# Side chains at a minibinder's interface with ArsR

Our target is the transcription regulator ArsR from Actinomycetes.

Target sequence: MAKHEERRPEDMTSPSRSEEPTRPQLASAASTFALLSSPARLHVLWLAAQGAYDVTTLAGRAGINVATMSQHLTKLRLAGLIRARREGRHHIYTVDDPHILTLLQQIFAHIAPDGTLAPDPPPGPRDDP

Starting minibinder: PHEAAQDFMDAVDPDEPLKTVYEALKNLFDQVKDLPGTEEILETLLIASEDFLAISIAEGDTEAAEGFKELIREIEAV

The predicted pose of the binder on its target:
Amino acid sequence: MAKHEERRPEDMTSPSRSEEPTRPQLASAASTFALLSSPARLHVLWLAAQGAYDVTTLAGRAGINVATMSQHLTKLRLAGLIRARREGRHHIYTVDDPHILTLLQQIFAHIAPDGTLAPDPPPGPRDDP
Amino acid sequence: PHEAAQDFMDAVDPDEPLKTVYEALKNLFDQVKDLPGTEEILETLLIASEDFLAISIAEGDTEAAEGFKELIREIEAV
């Protein structure tokens, strides 16, 4: 006979709290965050997330020289945080991974423009689907 | 290949001279060129080398430019 209570499957699909990360997952995440602990490199990642730009445009917007920008972009690409494609004689850099875009949005939604941390708003009533 | 990419990220400071950048890219290429599953790393190295070639030419650094040209040829031959 059917049970009196229903179990919602989202409890089994909340992976961040129900499954402990592996040692390789921790190492990979730590390396990524170490890469982003540089304010300059975080700024470059954010600029690349705003559009599709070449290295000269990114360097101008970041206020750094092109060689320094290229080194940041190479590290970000090796870490898998940005992509590049060839357009003629230039490479165009983008942030295509929606998980990275969401991460950037979450970080800067939490930090006020003056750099102070803003508390998250309290959870509102859920609009269950 | 993962360790080689991490060694590159640890070894290269963004303000390093072009010769140091070349040596780091060449070292990473030499570590991964014969390994399976490194197509994304090789593409990254190719794009980086092309950007640094253009920078080397614009700065008049002919030694660096020749190094990046050779690295590009080596990567494309893989």

Every structure here, and every verdict on binding, is computed rather than measured.

## Contacts from helices 1 and 3

Let's begin with D51E, which improves predicted binding. On the binder's third helix, D51 hydrogen-bonds to target H91 and Y93. Glutamate keeps the Y93 bond, trades H91 for S70, and packs against target V55 and Y93, probably thanks to its extra methylene. This variant becomes the reference, the best design so far, on which we build and against which we compare.

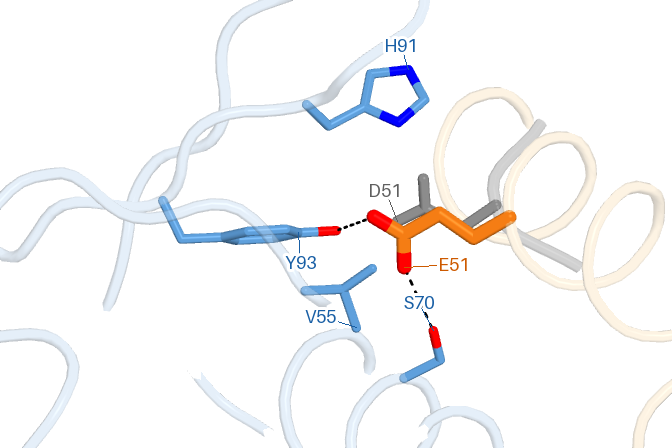
D51E, with the old side chain in gray, the new one in orange, and target V55, S70, H91 and Y93 in blue. Dashes in these pictures mark polar contacts in a single prediction; the text counts only contacts that most of the models share.

For F8H, the predicted effect on binding is strongly unfavorable. F8, on helix 1, rests against target T74 and L78; with histidine, the binder cannot be placed reliably. A smaller, more polar ring presumably suits that largely nonpolar surface poorly, and we keep phenylalanine.

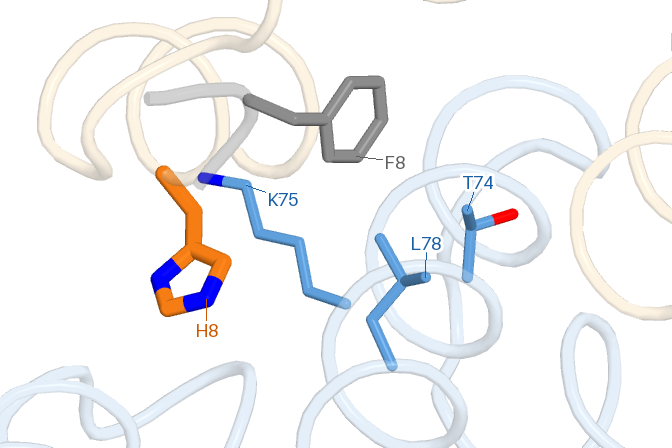
F8H laid onto the reference pose, beside target T74, K75 and L78.

Next comes I47Y, on helix 3, and the computed verdict is a large gain in binding. Isoleucine contacts only target H91. Tyrosine also lies against R77, A84, R85 and R86, and hydrogen-bonds to the backbone of R86. Its broad ring and hydroxyl seem to use a surface that isoleucine leaves open. Elsewhere, binder E51 gains a bond to target H91, while binder E16 loses its backbone bond to Q71. We carry Y47 forward.

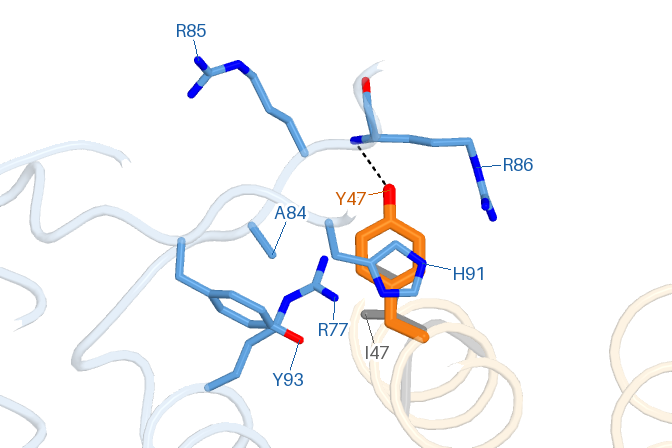
I47Y among target R77, A84, R85, R86 and H91.

Our calculations indicate that E51W strongly disfavors complex formation. In the reference, E51 now hydrogen-bonds to target S70, H91 and Y93. Tryptophan yields no dependable model of the complex, plausibly because a bulky indole cannot replace a carboxylate in that network. Glutamate stays.

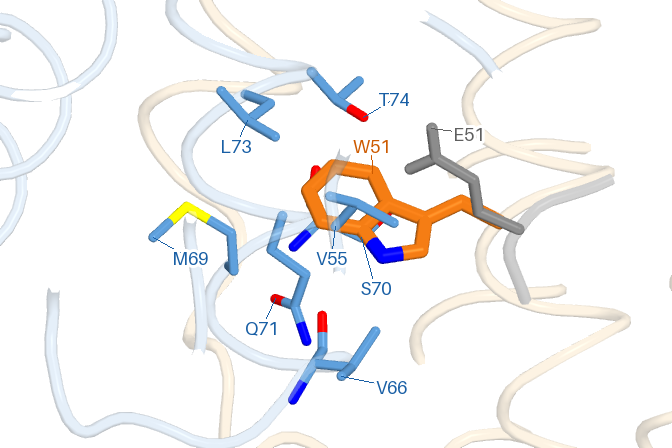
E51W laid onto the reference pose, near target V55, V66, S70 and L73.

Now look at T44W, which severely impairs predicted binding. T44, also on helix 3, sits against target T74, R77 and L78 and hydrogen-bonds to R77. With tryptophan the binder's placement is again uncertain, so we can only suspect that the ring is too large for the space.

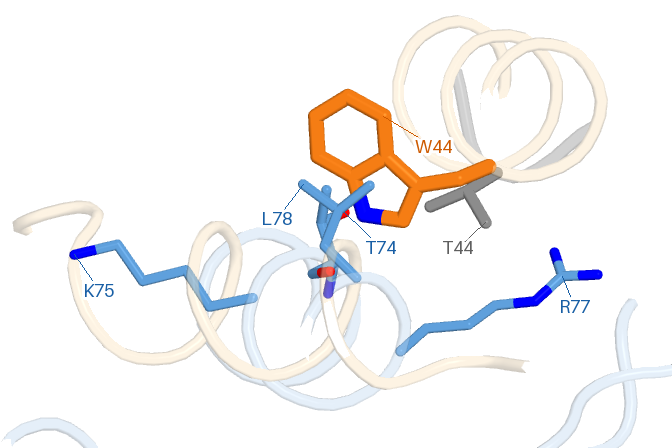
T44W laid onto the reference pose, with target T74, R77 and L78.

## Along helix 3

For I55Y, the predicted effect on binding is about null. Isoleucine touches target V66 and A67, whereas tyrosine touches only A67, and binder D15 loses its hydrogen bond to target T68. The contacts don't explain why these losses are tolerated. The reference stands.

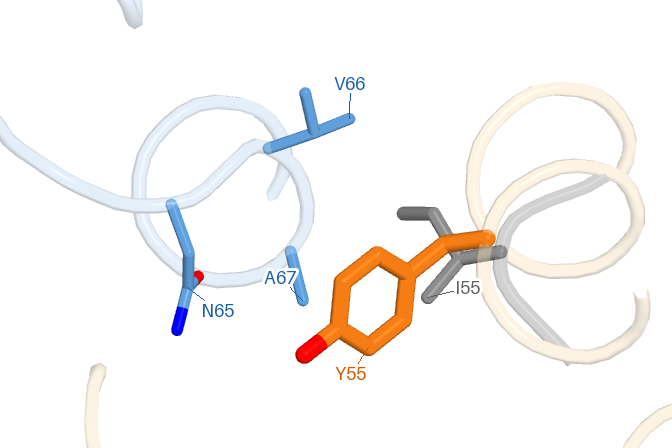
I55Y beside target N65, V66 and A67.

At the same position, the computed verdict on I55M is destabilizing for binding. Methionine keeps both target partners, V66 and A67, and binder Q6 even gains a bond to target S31, so the contacts offer no clear cause. Perhaps the more flexible chain costs more to hold still.

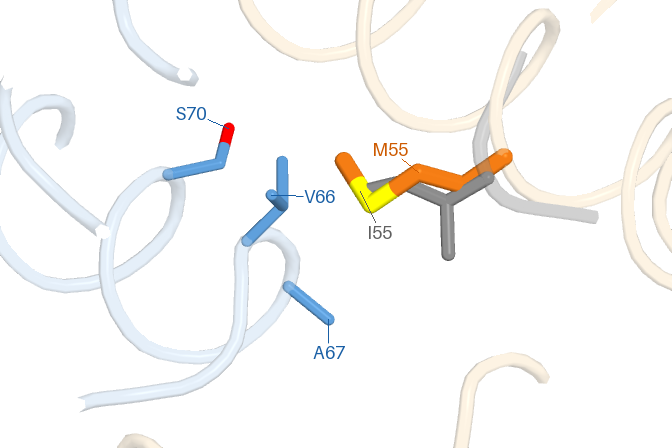
I55M beside target V66, A67 and S70.

The calculations find E43D roughly neutral toward complex formation. Glutamate both leans on target R77 and forms a salt bridge with it; the shorter aspartate keeps only the bridge. That extra packing appears to matter little, and with no gain we retain E43.

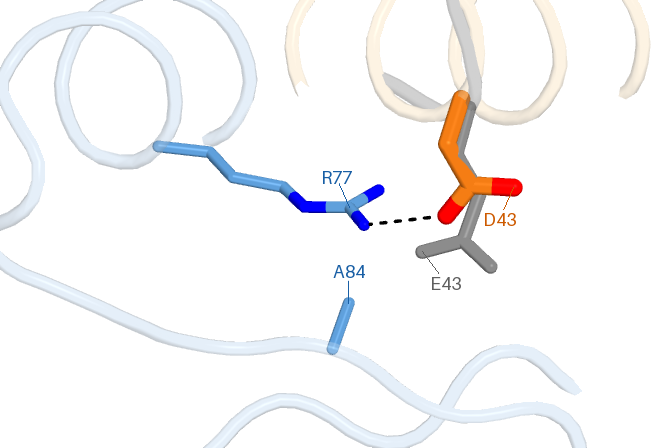
E43D with target R77 and A84.

E51D, which restores the starting residue, sharply weakens predicted binding. Aspartate still hydrogen-bonds to target H91 and Y93, but gives up the S70 bond and the packing against V55, S70, H91 and Y93. Since the charge is unchanged, reach is the likely difference, as in our first trial.

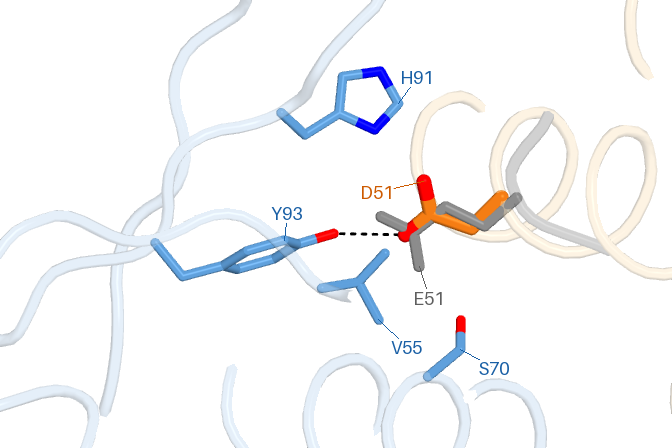
E51D among target V55, S70, H91 and Y93.

The modelled effect of T44V on binding is unfavorable. Valine has nearly threonine's shape and still meets target R77 and L78, but loses the T74 contact and the R77 hydrogen bond. This suggests that the hydroxyl contributes something that size alone cannot supply.

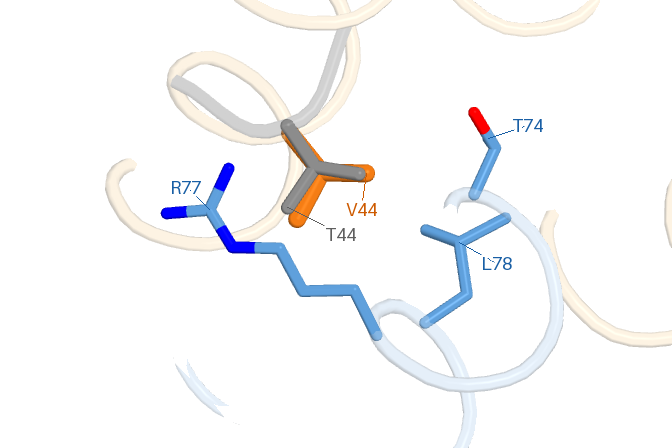
T44V against target T74, R77 and L78.

## The binder's loop and the surface around target L78

Move to the loop after helix 1, where the verdict on D15Y is a large predicted loss of binding. Aspartate hydrogen-bonds to target T68, while tyrosine merely rests on it. Nearby loop residues gain contacts, but helix 3 loses packing against target S70, R77 and L78. The ring may shift how the whole binder sits, so the lost bond need not be the only cause.

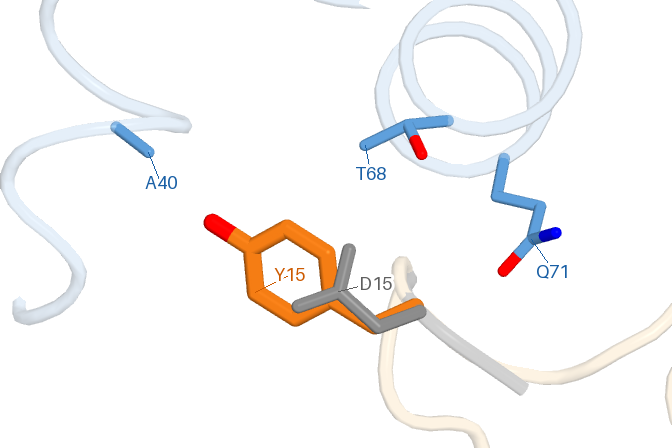
D15Y near target A40, T68 and Q71.

Back on helix 3, our calculations show T44Q strongly disfavoring the complex. Glutamine preserves the hydrogen bond to target R77 and the packing on R77 and L78, yet loses T74. Binder E43 also loses its salt bridge to R77, and binder M9 its contact with target L35. Taken with tryptophan and valine, this suggests that position 44 needs to be both compact and able to hydrogen-bond. Threonine stays.

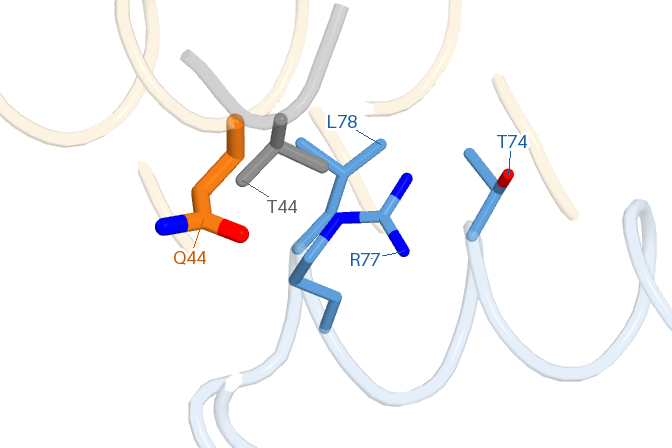
T44Q against target T74, R77 and L78.

On helix 2, consider L28K, which greatly impairs predicted binding. Leucine only grazes target L78, yet with lysine no trustworthy bound arrangement emerges. A charge may be unwelcome beside that hydrophobic residue, or it may disturb the packing of the binder's own helices.

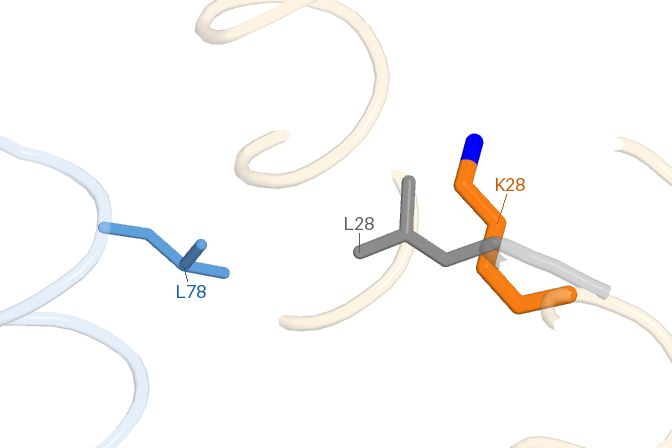
L28K laid onto the reference pose, near target L78.

For A5I, on helix 1, the predicted effect on binding is favorable. Alanine and isoleucine both just brush target L78, so direct contact doesn't explain it. Binder V12 gains packing against target Q71 and K75, while binder I41 loses L78. The larger side chain may help indirectly, by settling helix 1 and its loop. I5 joins the reference.

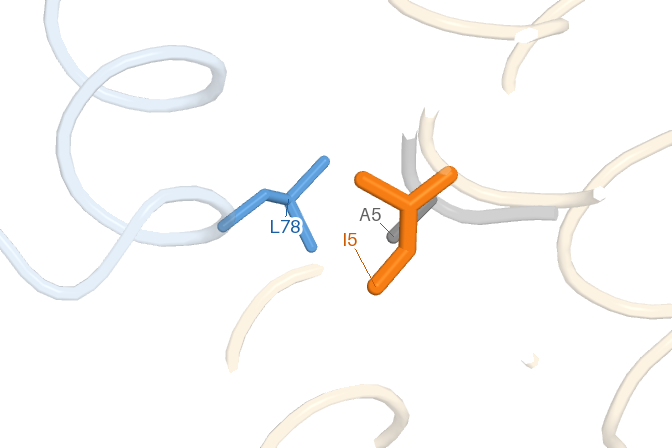
A5I near target L78.

The computed verdict on L28Y is strongly destabilizing for binding. Both leucine and tyrosine lie against target L78, and binder P14 adds a contact with target T68, which leaves the loss unexplained. Together with lysine, it hints that this position has little tolerance for a longer side chain with a polar end.

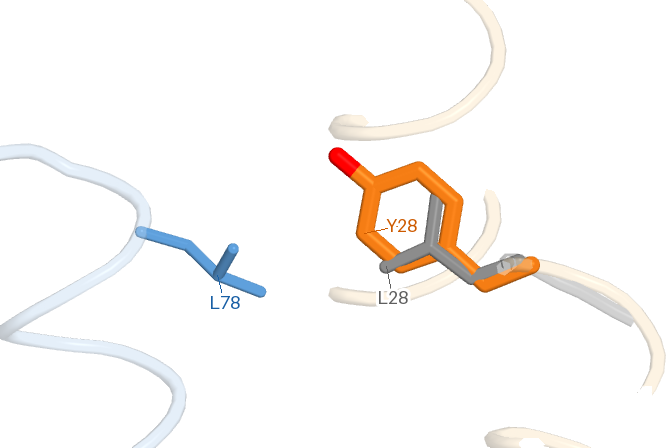
L28Y beside target L78.

## Facing target T74, R77 and Q71

Our calculations indicate that A48N, on helix 3, strongly disfavors complex formation. Alanine fits against target T74, and asparagine adds a hydrogen bond there. But binder Y47 exchanges its bond to the R86 backbone for a backbone bond to H91, and binder E51 loses its H91 bond and S70 packing. Making room for the amide apparently costs its neighbors more than the new bond returns.

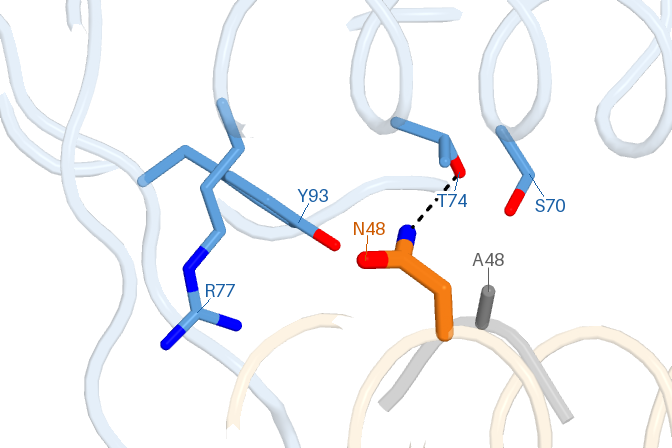
A48N among target S70, T74, R77 and Y93.

E40K, earlier on that helix, hardly moves predicted binding. Glutamate forms a salt bridge with target R77, whereas lysine finds no lasting partner. Binder T44 also loses its R77 bond, while binder E16 gains a backbone bond to target Q71. The bridge may be dispensable because binder E43 pairs with the same arginine. We keep E40.

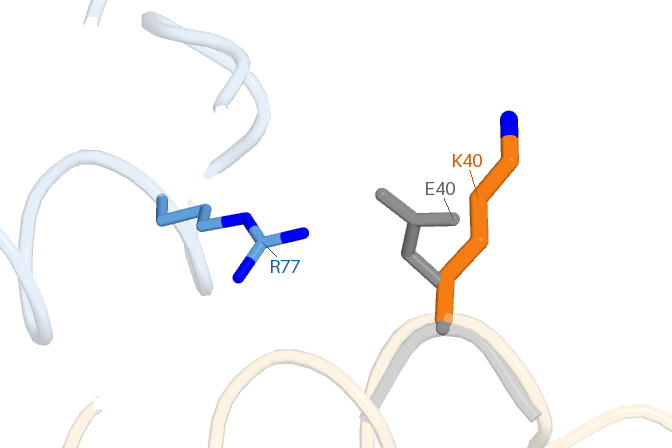
E40K beside target R77.

For V21L, on helix 2, the expected effect on binding is essentially null. Valine and leucine both pack against target Q71, so the extra carbon seems to be accommodated without adding anything. Valine stays.

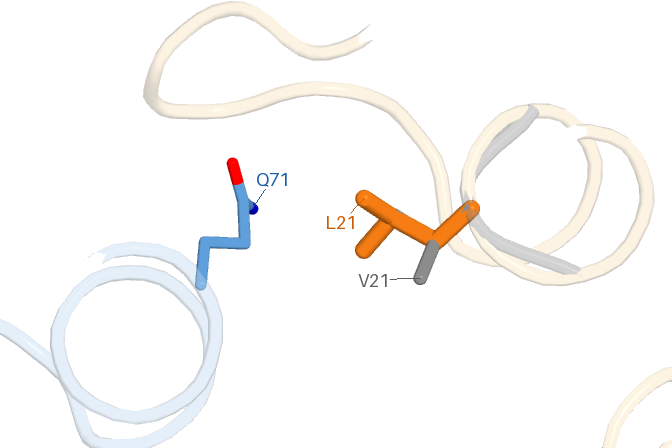
V21L beside target Q71.

## The interface as a whole

The best design of the series is A5I+I47Y+D51E, predicted to bind far better than the start.

Its sequence: PHEAIQDFMDAVDPDEPLKTVYEALKNLFDQVKDLPGTEEILETLLYASEEFLAISIAEGDTEAAEGFKELIREIEAV

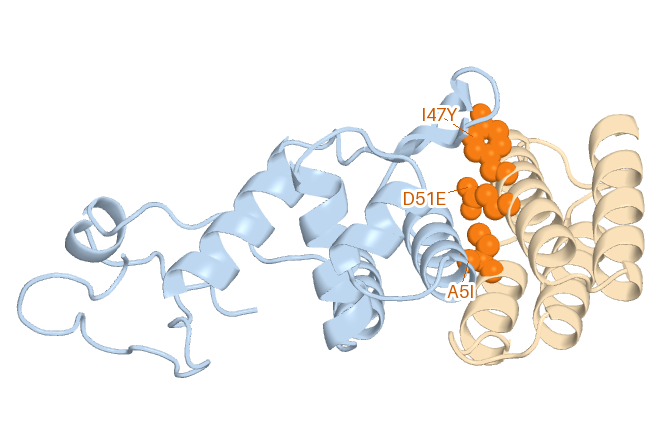
The final complex, with the target in pale blue, the binder in pale orange, and the side chains of A5I+I47Y+D51E as orange spheres.

So what does ArsR want from a binder? On helix 3, the predictions favor tyrosine at 47, spread across target R77, A84 to R86 and H91, and glutamate at 51, long enough to reach target S70 as well as H91 and Y93. They favor small residues facing target T74, with threonine at 44 and alanine at 48. Around target L78 they prefer the binder's hydrophobic I5, F8 and L28, and opposite target T68 they prefer aspartate to tyrosine at 15.

There is some latitude, since V21L, E40K, E43D and I55Y each leave predicted binding about the same, although methionine at 55 weakens it. What the predictions advise against is added bulk at 44 or 48, removing the hydroxyl at 44, a shorter acid or a large ring at 51, and more polar replacements at 8 or 28.